# A Minibinder for a Phage Tail Assembly Protein

## The starting design: how does it sit?

The target is a phage tail assembly protein from Pseudomonadota, perhaps one domain of it. The binder is a 63-residue chain with three helices.

Target sequence: MSTVPLSKPITAHGEETAELNFREPTTEDVMQIGVPQLLIPSADGESVGVEVRTKVVGQYIARLAAIPMSSVKQLSIKDFNACTGVVMGFFNGGAE

Starting binder sequence: SRRRRIARRLRRYLRRHQGSMSPYGVQVFRNFIRMLENGEPLSDAREITLDMLDEAVRAHDNQ

The predicted pose of the binder on its target:
Amino acid sequence: MSTVPLSKPITAHGEETAELNFREPTTEDVMQIGVPQLLIPSADGESVGVEVRTKVVGQYIARLAAIPMSSVKQLSIKDFNACTGVVMGFFNGGAE
Amino acid sequence: SRRRRIARRLRRYLRRHQGSMSPYGVQVFRNFIRMLENGEPLSDAREITLDMLDEAVRAHDNQ
């Protein structure tokens, strides 16, 4: 369980929410949502690019923090980016 | 072993291509190389990611 304190509270489940708690994704989550990154050749075709799929990350925030997508859309860009770090860390280890 | 083979493939790919990769992509490769060489157990999400990464590297060579 990873926790992200929010710099700007949101409304989730009819209540003001100032932090999100993330469970780890499961195989079933990945089967239903997909991976939050795209593996593509670079523009010159000489290597593999790794690109974050922000829409898919939003789906993982909703699923793993157990909030509706409407609540995810309330996140400031700063808070969304913090949540992105947690989500991507589950899949690729992040900076840790 | 399978993990050591994958780590060597990722390291060789990184060495050949890091000049044309984004810093984020380089960090992802380095994260997996580290985890594999240290013998870290991988969560389900990281196992899936590793398999997709290795497949993409191998498919790139087969174009």

Every structure and every outcome below is computed; none has been measured.

All three helices of the binder meet the target. On helix 1, Y13 and H17 lie by the target's loop at E46 and S47 and by V48. On helix 2, Y24 covers the target's V50 and V52, while V28, N31 and F32 gather around N92. Helix 3 runs from D44, near the target's T27, past F91, V30, V35 and L39 to H60, back at the E46 loop. The surface is mixed: greasy strands and F91, flanked by polar loops and exposed backbone.

## R2→E / H17→R / V28→I

What happens when these three changes go in together? R2 has no steady target contact. H17 hydrogen-bonds to the backbone of the target's E46 and rests on S47. V28 leans on N92.

Prediction: the mutant outperforms the starting design in silico and becomes the current lead. R17 keeps the backbone bond and adds a salt bridge with E46, and I28 reaches V50 as well as N92. Opposite charges at E46 probably help, but the three changes are not separated.

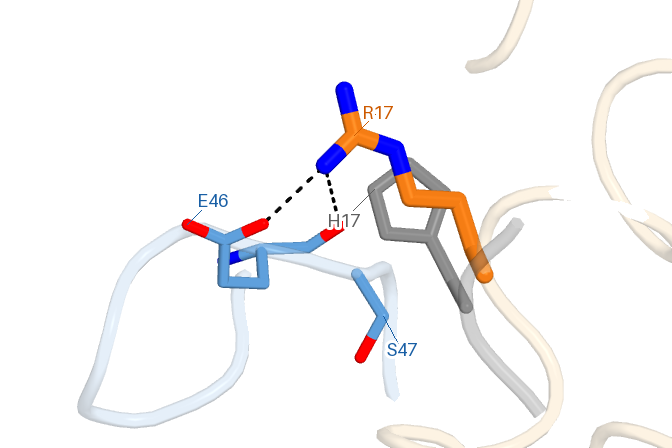
H17→R beside the target's E46 and S47, with the old side chain gray, the new one orange and the target's residues blue. These views use one predicted model apiece and draw its polar contacts as dashes; the discussion ignores those that don't recur across predictions.

## A45→Y

Can a large aromatic ring replace a very small side chain here? A45, on helix 3, sits against the target's F91.

Prediction: computed binding goes down sharply, and the current lead stays. The model no longer settles on a way for the binder to dock. A likely reason is size: tyrosine is far bulkier than alanine, and this spot may have no room for it.

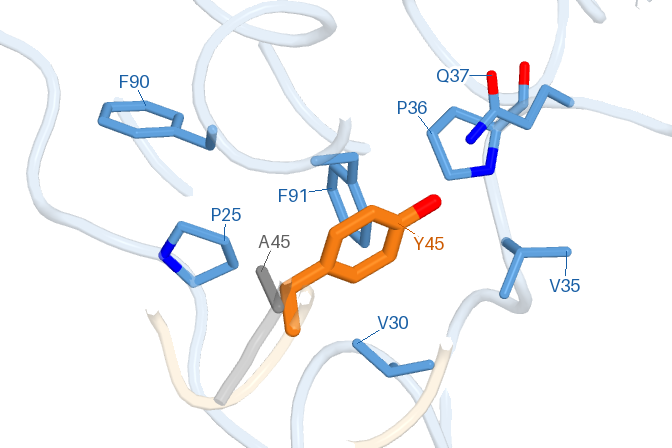
A45→Y laid onto the earlier design's pose, with the target's P25, V30, V35, P36, Q37, F90 and F91.

## S20→R

What does a long, positively charged side chain do in the loop between helices 1 and 2? S20 offers the target only a hydrogen bond from its own backbone to S47.

Prediction: the mutant comes out ahead and is the new current lead. R20 keeps that backbone bond, and its side chain now lies on the target's E46 and forms a salt bridge with it. Charge attraction is the probable reason, since this is the only change.

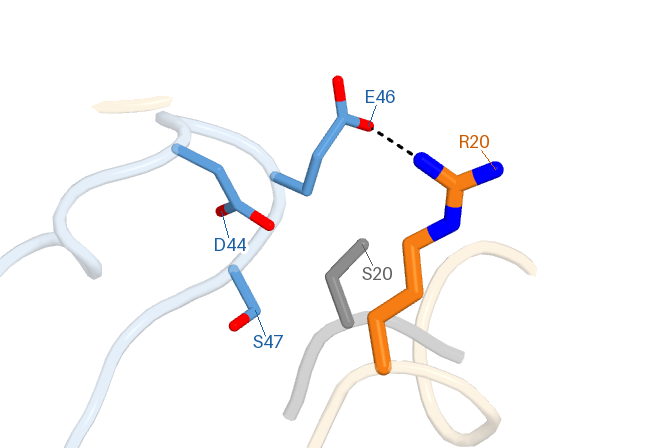
S20→R near the target's D44, E46 and S47.

## A56→F / D61→F

Do two added phenylalanines near the end of the binder help? A56, on helix 3, touches the target's V48. D61, in the tail, has no steady contact.

Prediction: the mutant binds far more weakly in the model, so the lead is unchanged. F56 does reach L39, P41 and V48, but F61 touches nothing steadily, Y13 loses its bond to the backbone of V48, and H60 loses E46 and S47. The larger ring may disturb its neighbors, though the pair leaves the blame unassigned.

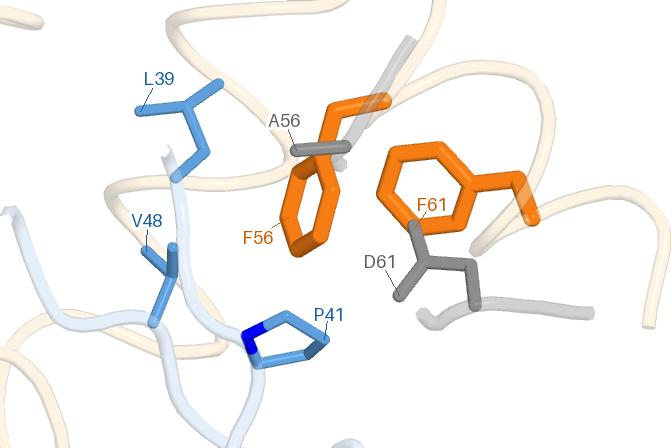
A56→F / D61→F with the target's L39, P41 and V48.

## R17→Y / Q27→F / D44→N / A45→M

How does the interface take four changes at once? R17 holds the target's E46 by salt bridge and backbone bond, Q27 only grazes A95, D44 hydrogen-bonds to T27, and A45 sits against F91.

Prediction: the mutant underperforms the current lead by a wide margin in silico and is dropped. No dependable docked arrangement emerges, so there are no new contacts to read. Losing arginine's charge opposite E46 is one plausible cost, but nothing here isolates it.

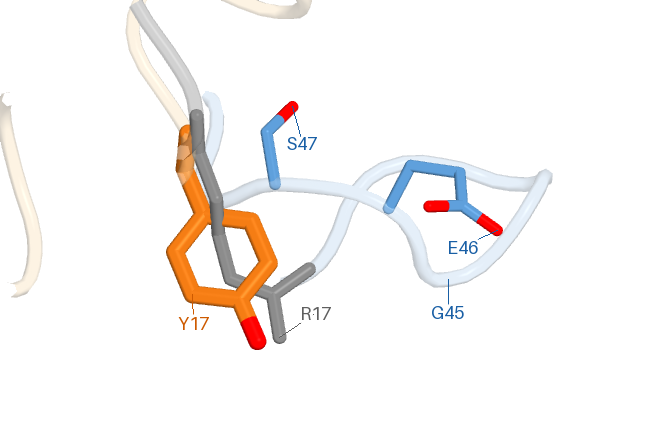
R17→Y laid onto the earlier design's pose, with the target's G45, E46 and S47.

## A56→F

What does the phenylalanine at 56 do alone? In the current lead, A56 still touches only the target's V48.

Prediction: binding is weaker, plainly but not drastically, and the lead stands. F56 again covers L39, P41 and V48. Meanwhile Y13 loses its bond to the backbone of V48, N31 loses one to the backbone of G93, and R46 no longer touches G93. The ring's bulk may cost more around it than its greasy contacts repay.

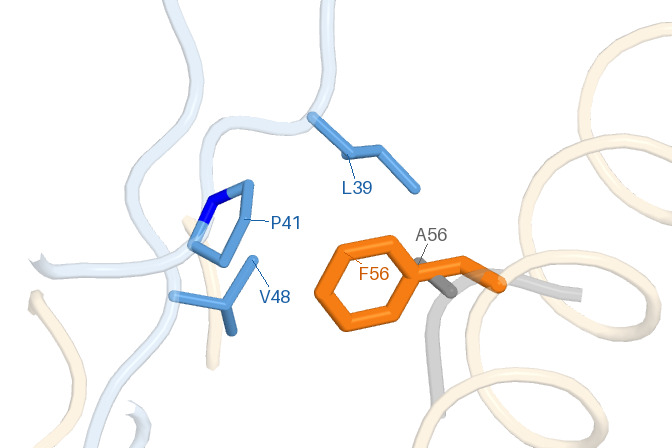
A56→F with the target's L39, P41 and V48.

## Y24→F / A56→F

Does the same phenylalanine fare differently when Y24 changes too? Y24, on helix 2, covers the target's V50 and hydrogen-bonds to N92; A56 touches V48.

Prediction: this mutant is predicted to bind more tightly than the current lead and replaces it. F24 gives up the N92 bond but covers both V50 and V52, F56 makes its familiar contacts, and M21 gains V48. Several polar contacts vanish, including R17's salt bridge. Because A56→F alone falls behind, Y24→F makes the difference in its company, probably because a ring without a hydroxyl suits two valines.

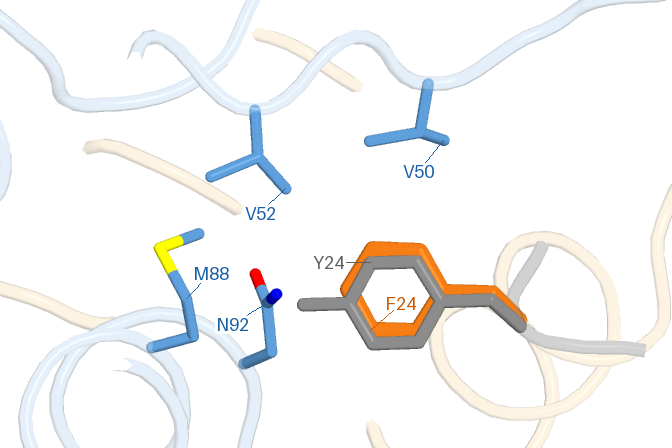
Y24→F near the target's V50, V52, M88 and N92.

## F24→M / D44→R

Can a flexible greasy chain stand in for the ring at 24, with a charge reversal at 44? F24 covers the target's V50 and V52, and D44 hydrogen-bonds to T27.

Prediction: the mutant falls far behind, and the current lead remains. The model gives no trustworthy docking. Arginine reverses the charge of aspartate and may not suit the spot by T27, but methionine could equally be at fault.

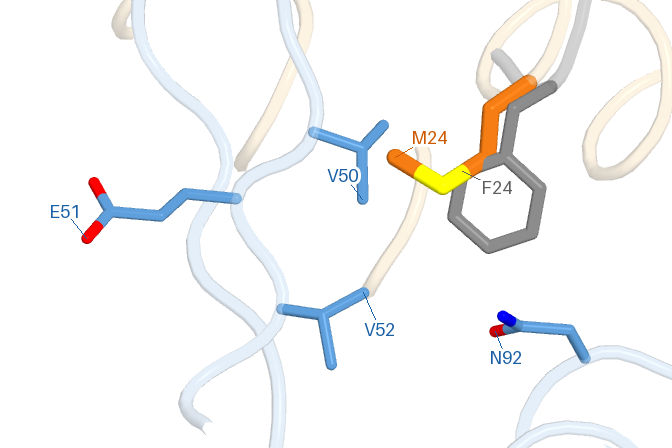
F24→M laid onto the earlier design's pose, with the target's V50, E51, V52 and N92.

## F29→V / L53→F

What if one greasy residue shrinks while another grows? F29, on helix 2, only brushes the target's V48. L53, on helix 3, rests on L39.

Prediction: computed binding drops a long way, so neither change is kept. The docked position is again unsettled. Both changes alter size, in opposite directions, and either could upset the fit; the mutant cannot say which.

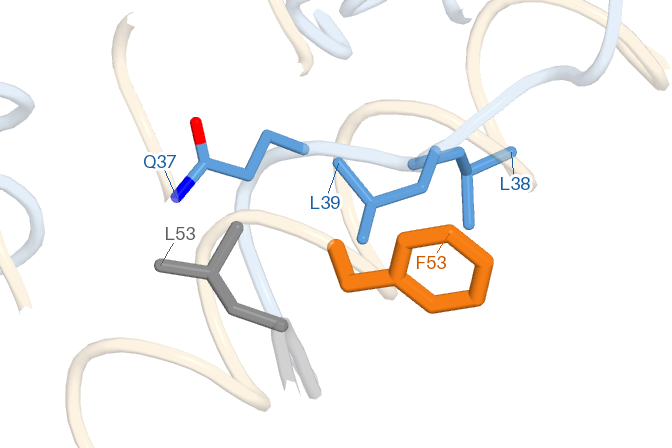
L53→F laid onto the earlier design's pose, with the target's Q37, L38 and L39.

## N38→R / R46→Q / M52→Q / D61→F

Can helix 3 trade some charge and grease for neutral polar groups? R46 bonds to the backbone of the target's G89 and F90 and lies on F91 and G93. M52 covers V35, Q37 and L39. N38 and D61 have no steady contact.

Prediction: the mutant comes out ahead, and all four changes enter the current lead. Q46 keeps only light touches, while Q52 hydrogen-bonds to the backbone of Q37. R17's salt bridge with E46 and R20's backbone bond to S47 return, though L53 leaves L39. Glutamine's polarity plausibly suits exposed backbone at 52, but the credit is shared.

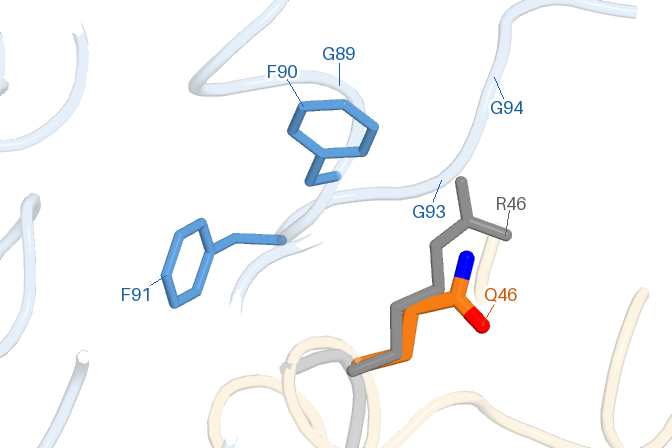
R46→Q with the target's G89, F90, F91, G93 and G94.

## R38→K

Does it matter which positive side chain sits at 38? R38, on helix 2, has no steady contact with the target.

Prediction: the two are level in silico, so the current lead keeps R38. K38 has no steady contact either. Swapping one positive charge for another away from the interface would be expected to change little.

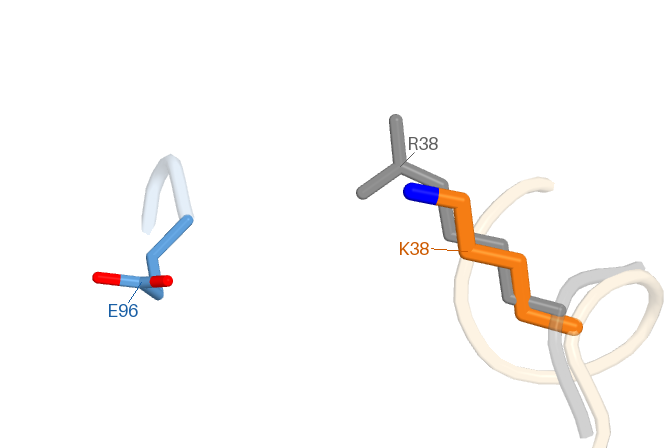
R38→K with the target's E96.

## I28→H / M35→F

Can helix 2 accept a more polar ring at 28 and a larger one at 35? I28 covers the target's V50 and N92; M35 only grazes G93.

Prediction: the mutant is predicted to bind much more weakly and is set aside. Its docking is unresolved. Histidine is more polar than isoleucine and probably a poorer partner for V50, but M35→F may share the blame.

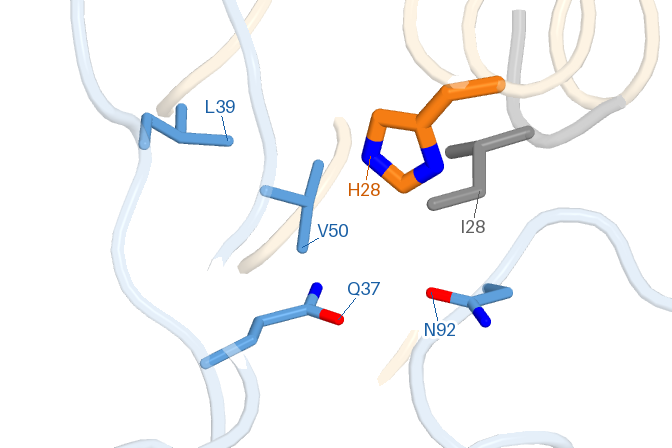
I28→H with the target's Q37, L39, V50 and N92.

## T49→N

Would a different small polar side chain serve at 49? T49, on helix 3, hydrogen-bonds to the backbone of the target's F91.

Prediction: binding is far weaker, and T49 stays in the lead. Oddly, N49 keeps that bond, adds others to Q37 and N92, and rests on F91, while L53 regains L39. Q52 loses its bond to the backbone of Q37, which may contribute, but the contacts do not explain so large a fall.

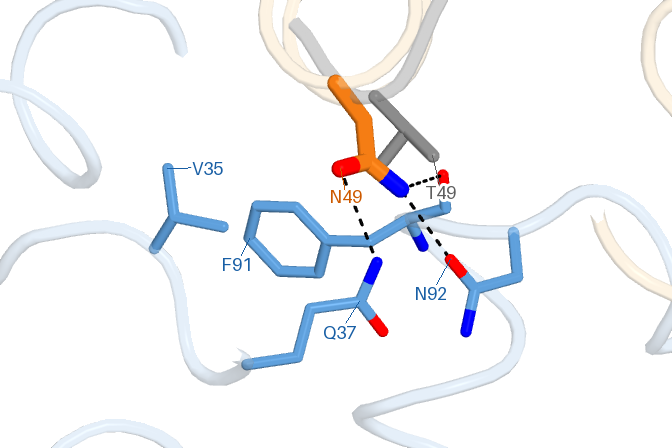
T49→N with the target's V35, Q37, F91 and N92.

## S43→W / A45→M

What do two bigger side chains do at the start of helix 3? S43, in the loop just before it, lightly touches the target's E24 and F90; A45 sits against F91.

Prediction: the mutant lands far behind the current lead, which is retained. The model finds no reliable docking. Both replacements are much larger, so crowding is a fair guess, without showing which one matters more.

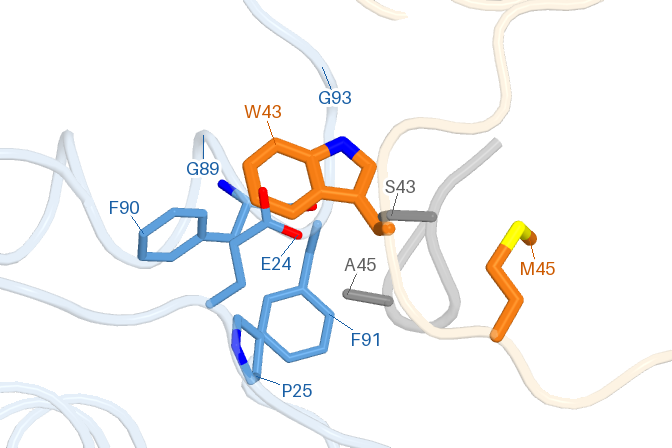
S43→W / A45→M laid onto the earlier design's pose, with the target's E24, P25, G89, F90, F91 and G93.

## F32→V / D44→L / Q52→E

How much do these three positions tolerate together? F32, on helix 2, lies on the target's N92. D44 lightly touches T27. Q52 bonds to the backbone of Q37.

Prediction: computed binding goes down heavily, and the lead holds. No clear docked arrangement survives. The mutant loses an aromatic ring, loses one negative charge and gains another, and any of these could matter.

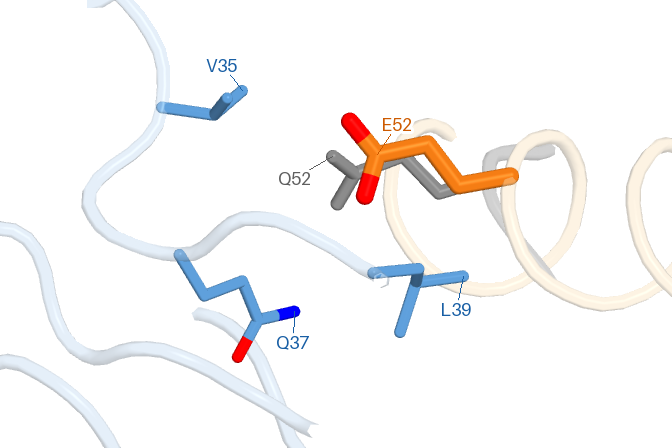
Q52→E with the target's V35, Q37 and L39.

## R15→E / I48→V

Does a slightly smaller greasy residue still fill its place at 48, with a charge reversal at 15? I48, on helix 3, rests on the target's V30. R15, on helix 1, has no steady contact.

Prediction: the mutant is stronger than the current lead in silico, and both changes are carried forward. V48 still rests on V30, and Q52 now touches V35 as well. Valine is greasy enough to keep the contact, but the gain cannot be assigned to either change.

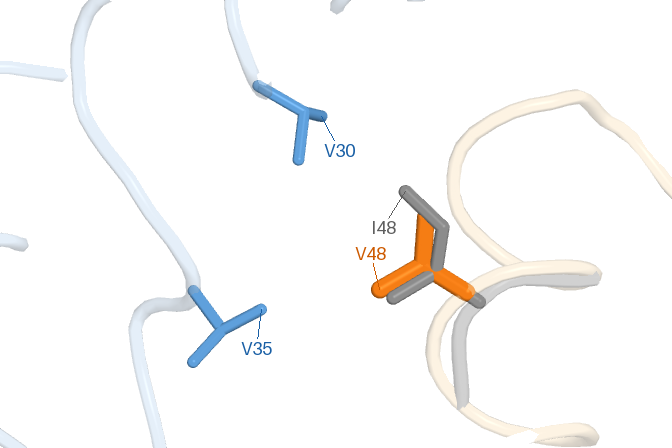
I48→V with the target's V30 and V35.

## The best design: what does it look like?

The last mutant is the overall best, and its predicted binding is far stronger than the starting design's.

Final binder sequence: SERRRIARRLRRYLERRQGRMSPFGVQIFRNFIRMLERGEPLSDAQEVTLDQLDEFVRAHFNQ

In its computed complex, R17 and R20 form salt bridges with the target's E46 and D44 respectively, while N31 and R34 hold the backbone around G94.

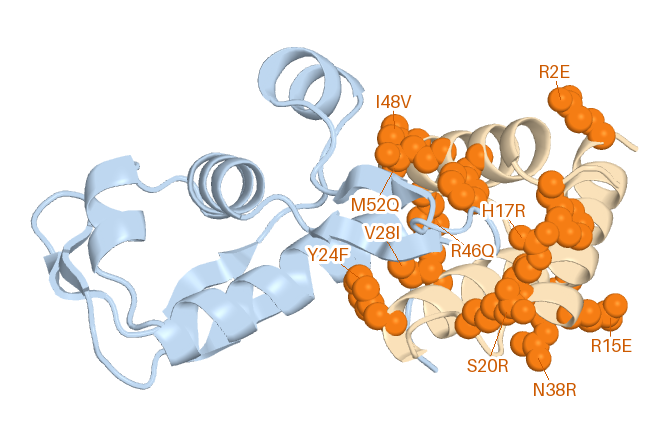
The whole final complex, with the target pale blue, the binder pale orange and the side chains that differ from the start shown as orange spheres.

## What does this target want from a binder?

The predictions favor positive charge facing the target's acidic loop. S20→R shows this alone; R17 fits the pattern, though it is only ever tested among other changes.

Over V50 and V52 they favor a greasy ring at 24. F24 beats tyrosine when F56 is present, and F56 itself pays off only in that company. Isoleucine at 28 also suits V50, with its evidence shared.

Along helix 3, they favor a small residue at 45: tyrosine fails alone, and methionine fails in two groups. T49 is best left alone, for reasons the contacts do not reveal. D44 is safest kept, since asparagine, arginine and leucine all appear in failing groups, never singly. A modest greasy residue serves at 48, and glutamine at 52 can meet the backbone of Q37.

What to avoid, in the model's view, is bulk beside F91, and judging a change by its contact count. F56 gains contacts yet loses alone, and N49 does the same.